# Shaping a minibinder against a Burkholderia surface adhesin

The starting design is an 83-residue helical minibinder that meets its target, a surface-adhesin E family protein from an unclassified Burkholderia, through helices 3, 4 and 5.

Target sequence: MKRLFAPVLVSMVLVGTAHSANWQELTRGDHVRLLVDLGSMKFDSAGFVRAWVKWEYDSPQTWTENIRYKTKVVQYNIDCRGGRFDNPAGYIYRSDGTVATSWDLPSPMKSIVPDSVADVVTTGLCAGSR

Starting design: MSEEELRRRLRRFVYGEEPSEELFEEILEFVRKNPEKAEYVVELLREFFKRGNGNIQSFLGKAAFLIVFSRKEFKERFLKALQ

Here is the predicted structure of the unmutated complex.
Amino acid sequence: MKRLFAPVLVSMVLVGTAHSANWQELTRGDHVRLLVDLGSMKFDSAGFVRAWVKWEYDSPQTWTENIRYKTKVVQYNIDCRGGRFDNPAGYIYRSDGTVATSWDLPSPMKSIVPDSVADVVTTGLCAGSR
Amino acid sequence: MSEEELRRRLRRFVYGEEPSEELFEEILEFVRKNPEKAEYVVELLREFFKRGNGNIQSFLGKAAFLIVFSRKEFKERFLKALQ
């Protein structure tokens, strides 16, 4: 039994989470599609929702002047009762799938900008609890 | 399935008397076949959400989310926000 068995490769693709990722496409624009992971989505009794949202671009984008990326995966932590959110974690991936940069740092909850991605995400994720 | 049956099955689910897997798919199918009732179903899910614990709330919240995000108007809002 060797370095040839497939299960090792599958484990790397699943990003090592305690759940199976279940990316559901939310919308598809001309250059980007937006997805959410139903597998890790969590609701709690305090009215908070946690979900990972993914932007998949057809061509590389600029994160900063020195970082090119094709995929952005951002965690939303949403206070549905208070109408605020933060992005406590995120990963920016290069075209080859390697991590260009990431963060894992809670921040103060912030207001939702009307008609932003955050506004649409929170409206949908809070639909059942609002 | 009727609206009355949907309400009855959701009640049974919240009290631990109905399995979740078939019900989830049937809620989505009900809305797919009756798109004009989407708002009614979301409101019904909200009603039961208040009574549930974390697992029940995750079930109901995911169902409501998928119903809302499947609507054309909502997809258009996302497209605008992505610009």
């Amino acid at each position: 039994m060797k370095r040839l068995f497939a299960p090792v490769l599958v484990s790397m693709v699943l990003v090592g989470t305690a759940h199976s990722a279940n990316w559901q496409e939310l919308t598809r624009g001309d250059h980007v599609r937006l997805l959410v992971d139903l597998g890790s989505m969590k609701f709690d009794s305090a009215g908070f929702v946690r979900a990972w949202v993914k932007w998949e671009y057809d061509s590389p984008q600029t994160w900063t002047e020195n970082i090119r990326y094709k995929t952005k995966v951002v965690q939303y932590n949403i206070d549905c009762r208070g109408g605020r959110f933060d992005n406590p974690a995120g990963y920016i991936y290069r075209s080859d799938g390697t991590v260009a940069t990431s963060w894992d740092l809670p921040s103060p909850m912030k207001s939702i900008v009307p008609d932003s991605v955050a506004d649409v995400v929170t409206t949908g994720l809070c639909a059942g609890s609002r | 399935m009727s609206e009355e049956e949907l309400r009855r099955r959701l009640r049974r689910f919240v009290y631990g008397e109905e399995p979740s897997e078939e019900l989830f798919e049937e809620i989505l199918e009900f809305v797919r076949k009756n798109p004009e009732k989407a708002e009614y179903v979301v409101e019904l899910l909200r009603e039961f959400f208040k009574r549930g614990n974390g697992n029940i709330q995750s079930f109901l919240g995911k169902a409501a989310f998928l119903i809302v995000f499947s609507r054309k108007e909502f997809k258009e809002r996302f497209l605008k926000a992505l610009q």

Binder helix 3 lays Arg46 and Phe49 near the target's C-terminus. Helix 4 hydrogen-bonds to the target backbone through Ser58 and Lys62, and sets Phe65 between the target's strands and C-terminal helix. Helix 5 covers more nonpolar surface with Phe74 and Phe78, while its Arg77 pairs with target Asp119.

All structures and effects here are computed, and none is confirmed by experiment. Each design is built from, and compared with, the best so far, called the working design.

## Design 1

For binding to the target, S2T, V31A, G54L and S58A together are predicted to be neutral. Binder positions 2 and 31 lie off the interface. Ala58 lacks serine's hydroxyl and loses the hydrogen bond to target Phe43's backbone, while loop residue Leu54 reaches target Asp44, perhaps compensating. The starting design stays.

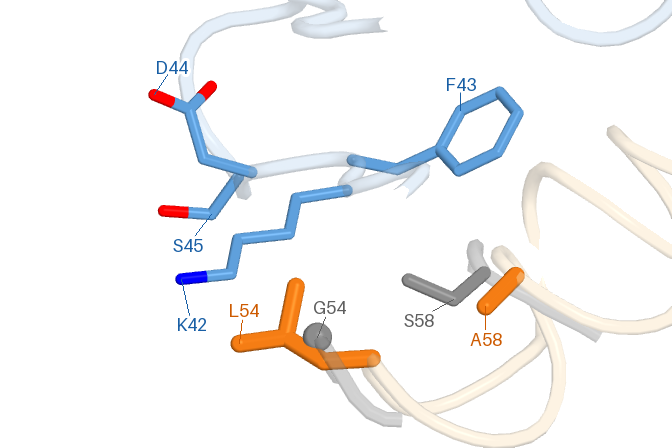
G54L and S58A beside target Lys42, Phe43 and Asp44, with old side chains gray, new ones orange and target residues blue. The close-ups each come from a single predicted structure, whose polar contacts are dashed; the discussion ignores those that don't recur across predictions.

## Design 2

Carrying S58D, V68M and R71S, the binder is expected to attach much more firmly. Asp58 keeps the backbone hydrogen bond to target Phe43 and adds a salt bridge to target Lys42. Met68, longer than valine, reaches target Gly124 as well as Ala127. Binder position 71 has no lasting contact either way. Both charge pairing and extra coverage may contribute, and this becomes the working design.

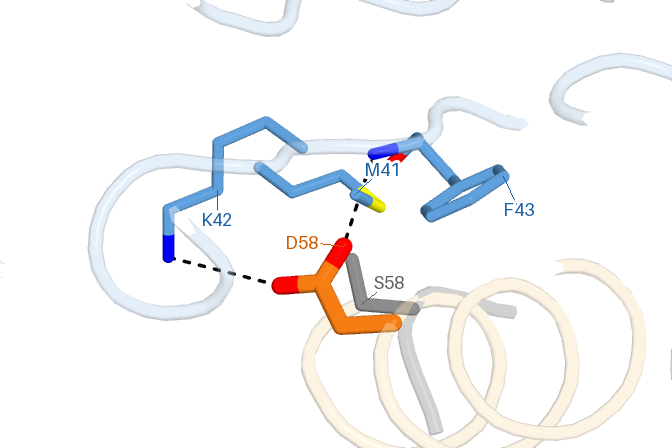
S58D beside target Met41, Lys42 and Phe43.

## Design 3

R46L, D58S, F74Q and L79I make predicted binding far weaker. Leu46 cannot supply arginine's hydrogen bond to target Ala127's backbone, and Ser58 gives up both polar links. Gln74 largely leaves the target helix that phenylalanine covers, while Ile79 retains only target Gly29. With losses on three helices, no single culprit emerges. Design 2 stays.

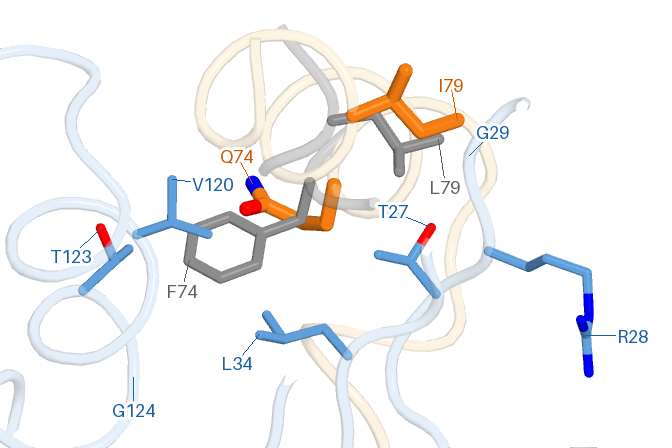
L79I and F74Q among target Thr27, Gly29, Val120 and Thr123.

## Design 4

The modelled consequence of M68D, F74V and F78Y is greatly weakened binding. Asp68 puts a charge against nonpolar target Ala127, and Val74 seems too short to span target Val120, Thr123 and Gly124. Tyr78 keeps most of the old ring's neighbors but brings a hydroxyl into greasy surroundings. All are discarded.

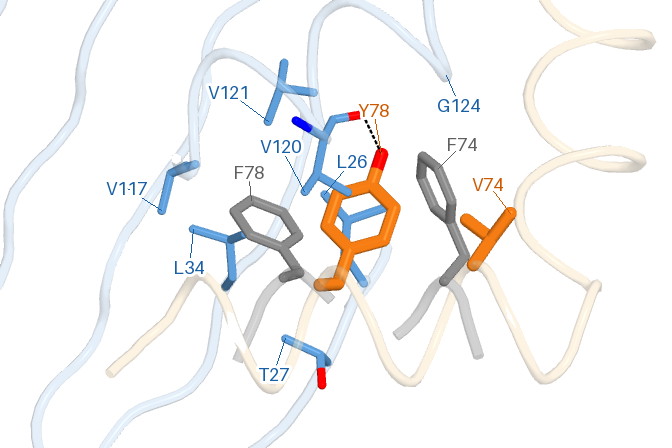
F78Y and F74V near target Leu26, Leu34, Val120 and Val121.

## Design 5

Binding-wise, the F49Y, K62Y and L82T variant is predicted to be severely impaired. Tyr49 gains a hydrogen bond to target Asp44's backbone, but Tyr62 loses lysine's bond to target Leu38, and the smaller Thr82 leaves target Leu34 and Trp55. The binder shifts and its Asp58 salt bridge breaks: one new hydrogen bond need not mean a better interface. Design 2 stays.

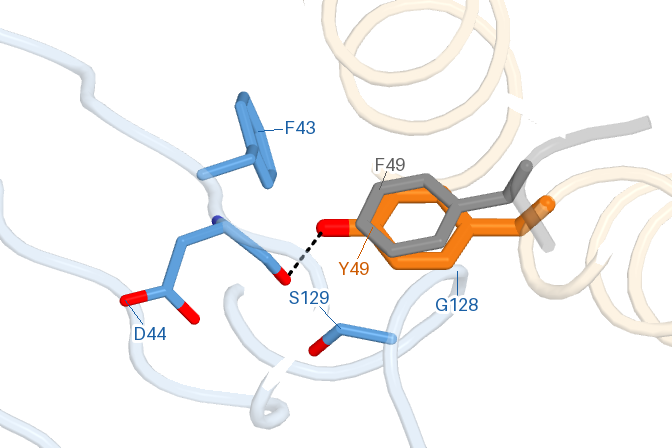
F49Y beside target Phe43, Asp44, Gly128 and Ser129.

## Design 6

The binder with R46E, K50R, G61A and K75R falls far short of the working design in predicted binding. Glu46 and Arg75 lose hydrogen bonds to the backbones of target Ala127 and Leu26, respectively, and binder Asp58 again parts from target Lys42. Ala61 adds contact with target Phe43, apparently too little to compensate, while Arg50 stays peripheral. Nothing carries forward.

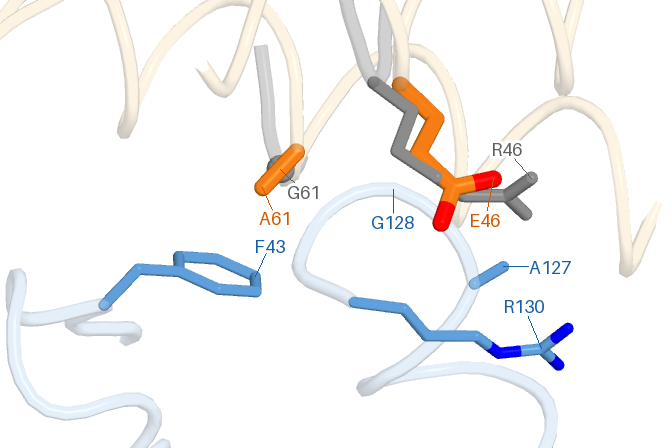
R46E and G61A near target Phe43, Ala127 and Arg130.

## Design 7

L45N, Q57E, F65W and F69Y are predicted to be highly detrimental. No reliable bound arrangement emerges, so explanations are tentative. Tryptophan may overfill the space binder Phe65 occupies among target Leu26, Met41 and Leu125, and Asn45 and Tyr69 add polarity at formerly hydrophobic positions. Design 2 stays.

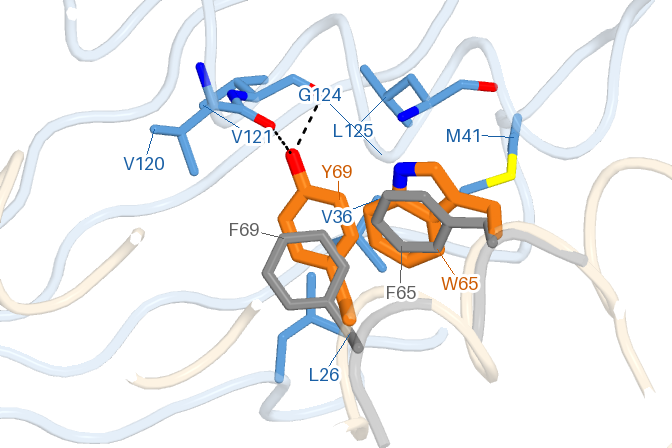
F65W and F69Y among target Leu26, Met41 and Leu125.

## Design 8

With R46D, F74Y and F78W, the binder is expected to attach much less firmly. Asp46 loses the bond to target Ala127, Tyr74 retains only target Thr123, and Trp78 loses target Val117 and Val121. The larger rings cover less of the target here, perhaps because they fit poorly together. All are dropped.

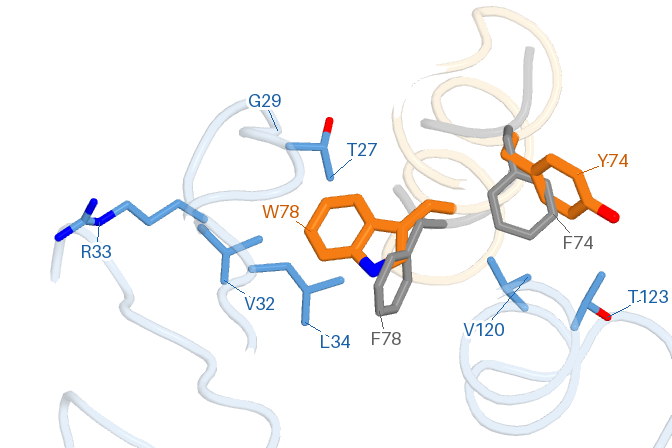
F78W and F74Y near target Thr27, Leu34, Val120 and Thr123.

## Design 9

Q57H, L79W and A81H make predicted binding weaker. Trp79 and His81 form new hydrogen bonds with target Thr27 and Asp115, respectively. However, His57 loses its bond to target Ser45, His81 leaves target Ser116 and Val117, and binder Lys75 releases target Leu26. The exchange appears unfavorable, and design 2 stays.

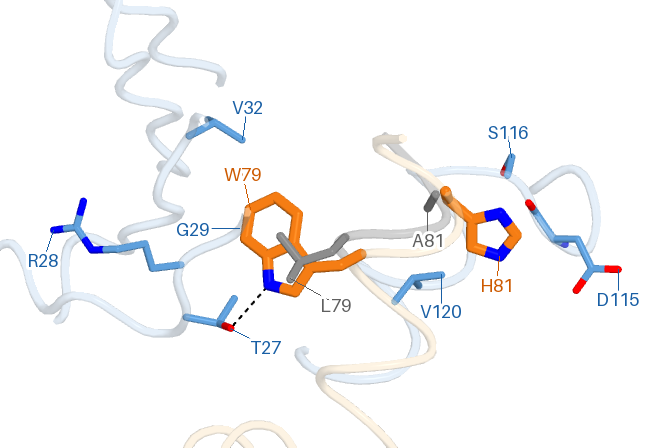
L79W and A81H beside target Thr27, Arg28, Asp115 and Ser116.

## Design 10

The computed consequence of F49V, L66Q and M68P is greatly weakened binding. The binder's placement becomes uncertain. Val49 removes the ring lying against target Phe43, and Gln66 makes the contact with target Leu38 polar. Proline, lacking a backbone amide hydrogen, may also distort binder helix 4. None is kept.

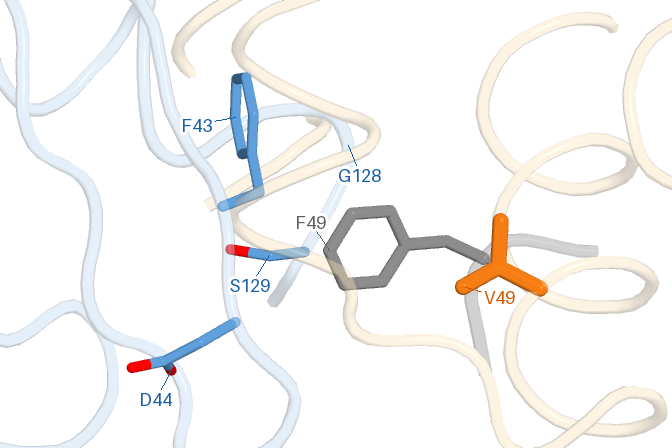
F49V, overlaid on the earlier design's pose, near target Phe43, Gly128 and Ser129.

## Design 11

In predicted binding, the E17G, V42I, F65V and L82N variant is improved. Val65 gives up target Leu26 and Val36 but touches Phe43, and binder Phe69 now reaches target Leu34, suggesting that a smaller side chain lets helix 4 settle differently. Asn82 replaces nonpolar contact with a hydrogen bond to target Trp55. Binder Gly17 is off the interface and Ile42 only grazes target Ala127. The credit cannot be divided, and all four enter the working design.

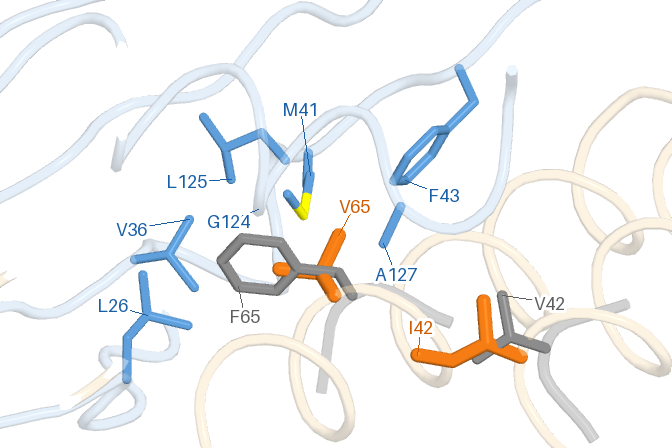
F65V and V42I near target Met41, Phe43, Leu125 and Ala127.

## Design 12

The binder with F49L, A64T, F74L and F78Y is predicted to underperform the working design. Thr64 adds target Gly128, but Leu49 trades its usual partners for target Arg130, Leu74 disengages, and Tyr78 leaves the target strands. Replacing three phenylalanines at once seems to unseat the binder. Design 11 stays.

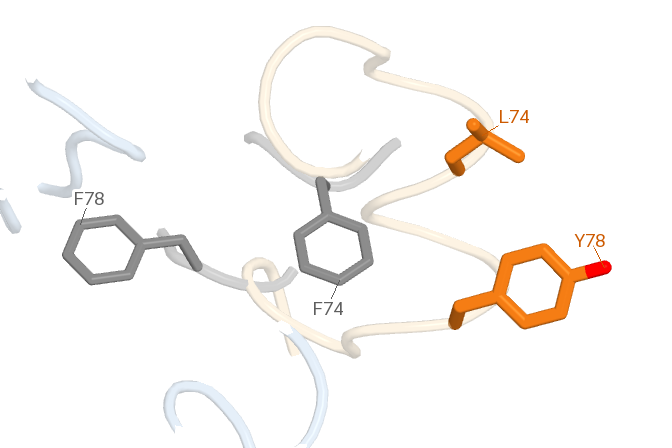
F78Y and F74L, with the old binder overlaid on the new pose and no target residue near enough to draw.

## Design 13

For binding, A64G, L66F and K75Q are predicted to be neutral. Gly64 loosens the contact with target Ala127, while Phe66 extends to target Leu26 and Gln75 hydrogen-bonds to target Thr27. Gains and losses may cancel, and design 11 stays.

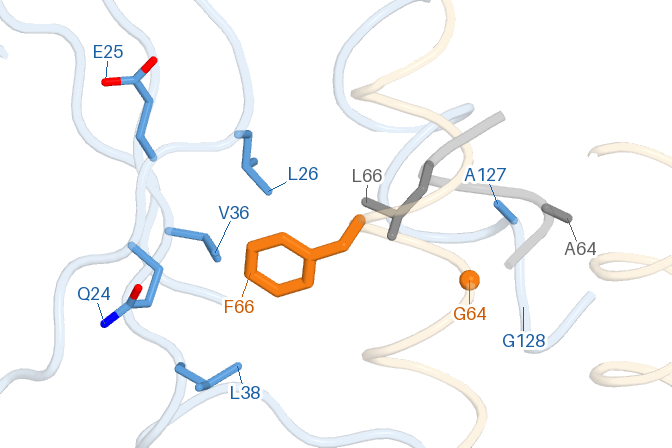
L66F and A64G near target Gln24, Leu26, Leu38 and Ala127.

## Design 14

Carrying A38S, Q57L and V65A, the binder should attach about as firmly, by prediction. Binder Ser38 lies off the interface. Leu57 exchanges hydrogen bonds to target Ser45 for contact along Phe43 to Ser45. Ala65 keeps only target Leu125, which binder Phe69 now also touches, so position 65 seems to need little bulk. The working design is unchanged.

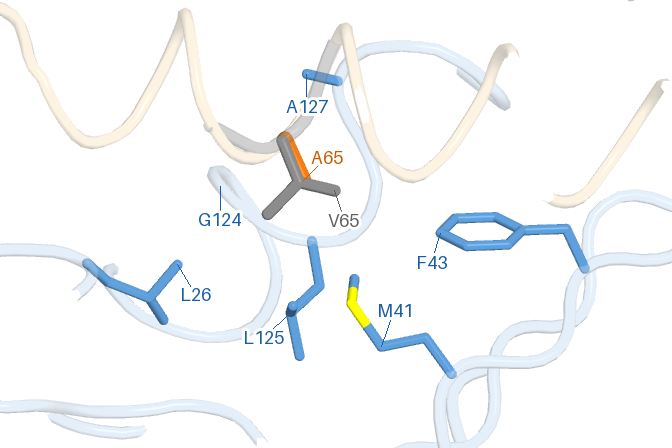
V65A among target Met41, Phe43, Gly124 and Leu125.

## Design 15

A64S, V65W, K75W and R77Q make predicted binding far weaker. No dependable complex results. Gln77 cannot form arginine's salt bridge with target Asp119, and tryptophan at binder position 65 again accompanies a lost pose, consistent with crowding, though the other mutations may contribute. Design 11 stays.

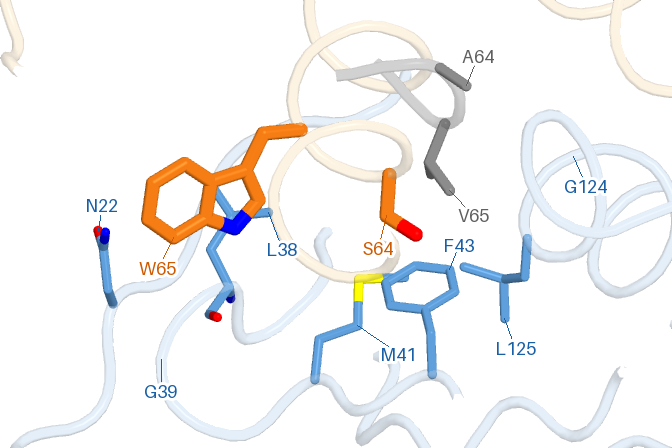
V65W and A64S, overlaid on the earlier design's pose, near target Met41, Phe43 and Leu125.

## Design 16

The expected consequence of R46L, Q57F, K62D and F69D is greatly weakened binding. Again the binder finds no trustworthy placement. The first three remove side chains that hydrogen-bond to the target backbone. Asp69 would put a charge among target Leu26, Leu34 and Val121, where shedding water is probably costly. All are discarded.

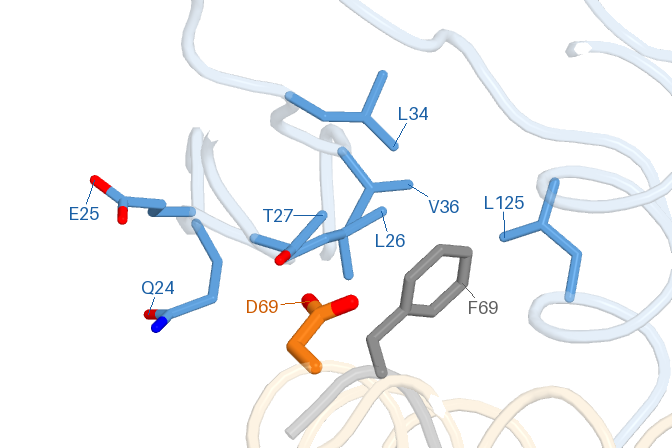
F69D, overlaid on the earlier design's pose, near target Leu26, Leu34 and Val36.

## Design 17

Binding-wise, the G52A, A64V and F78L variant is modelled as essentially unchanged. Ala52 remains marginal, and Val64 adds target Gly128. Leu78 keeps target Thr27 and Leu34 and trades its other partners for Leu26 and Val120, suggesting that this site values hydrophobic fit over aromaticity. Design 11 stays.

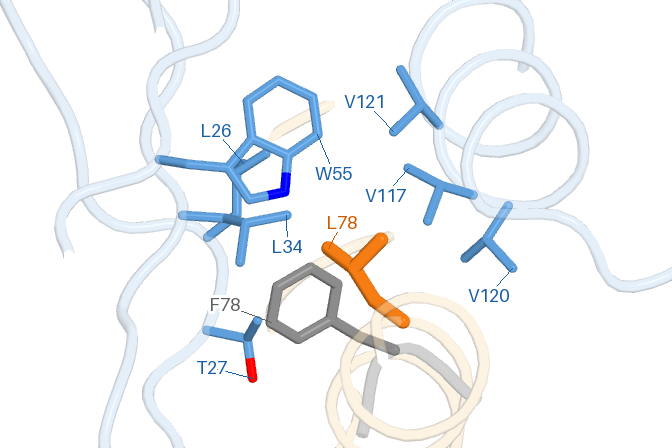
F78L among target Leu26, Thr27, Leu34 and Val120.

## Design 18

The binder with I42K, D58N, F74Y and N82M roughly matches the working design in predicted binding. The binder's new Lys42 makes no lasting contact. Asn58 loses the salt bridge but keeps the bond to target Phe43, and Met82 swaps target Trp55 for Tyr57 and Val117. Tyr74, unlike in design 8, hydrogen-bonds to the backbones of target Val120 and Gly124, possibly offsetting the losses. None is adopted.

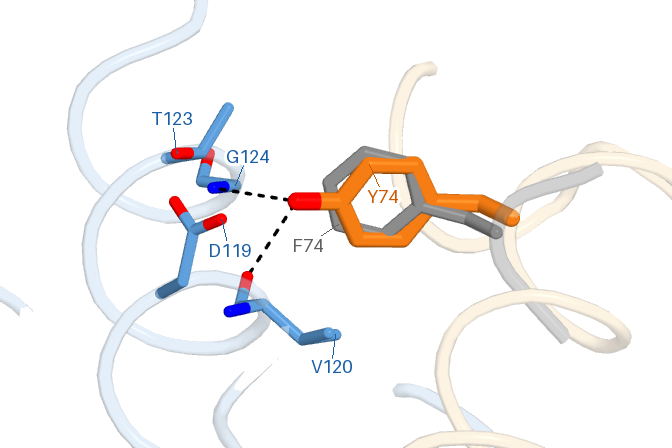
F74Y beside target Asp119, Val120, Thr123 and Gly124.

## What this target wants

Design 11 is the best overall, with a confidently modelled interface and far stronger predicted binding than the start. It carries E17G, V42I, S58D, F65V, V68M, R71S and L82N.

Final sequence: MSEEELRRRLRRFVYGGEPSEELFEEILEFVRKNPEKAEYVIELLREFFKRGNGNIQDFLGKAAVLIMFSSKEFKERFLKANQ

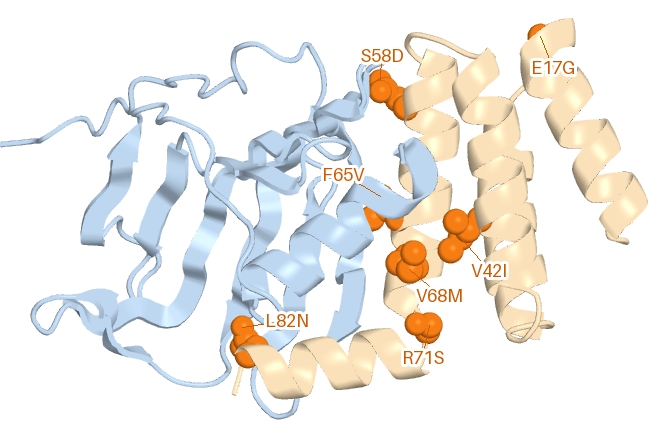
The final complex, with the target pale blue, the binder pale orange and side chains that differ from the start as orange spheres.

Because mutations come in groups, the lessons for individual positions are inferences. The predictions favor hydrophobic coverage of the target's strands and C-terminal helix, using binder Phe49, Phe69 and Met68, an aromatic ring at 74, phenylalanine or leucine at 78, and a compact residue such as valine at 65.

Around that core, they favor binder Arg46 and Lys62 bonding to the target backbone, Arg77 pairing with target Asp119, and aspartate at 58 engaging target Lys42 and Phe43, although asparagine can serve there. Binder position 82 accommodates asparagine or methionine.

They disfavor tryptophan at binder position 65, tyrosine or tryptophan at 78, aspartate at 68 or 69, proline within helix 4, and replacing Arg46, Phe49 or Lys62. Added bulk or a new hydrogen bond seems unlikely to pay if it displaces these contacts.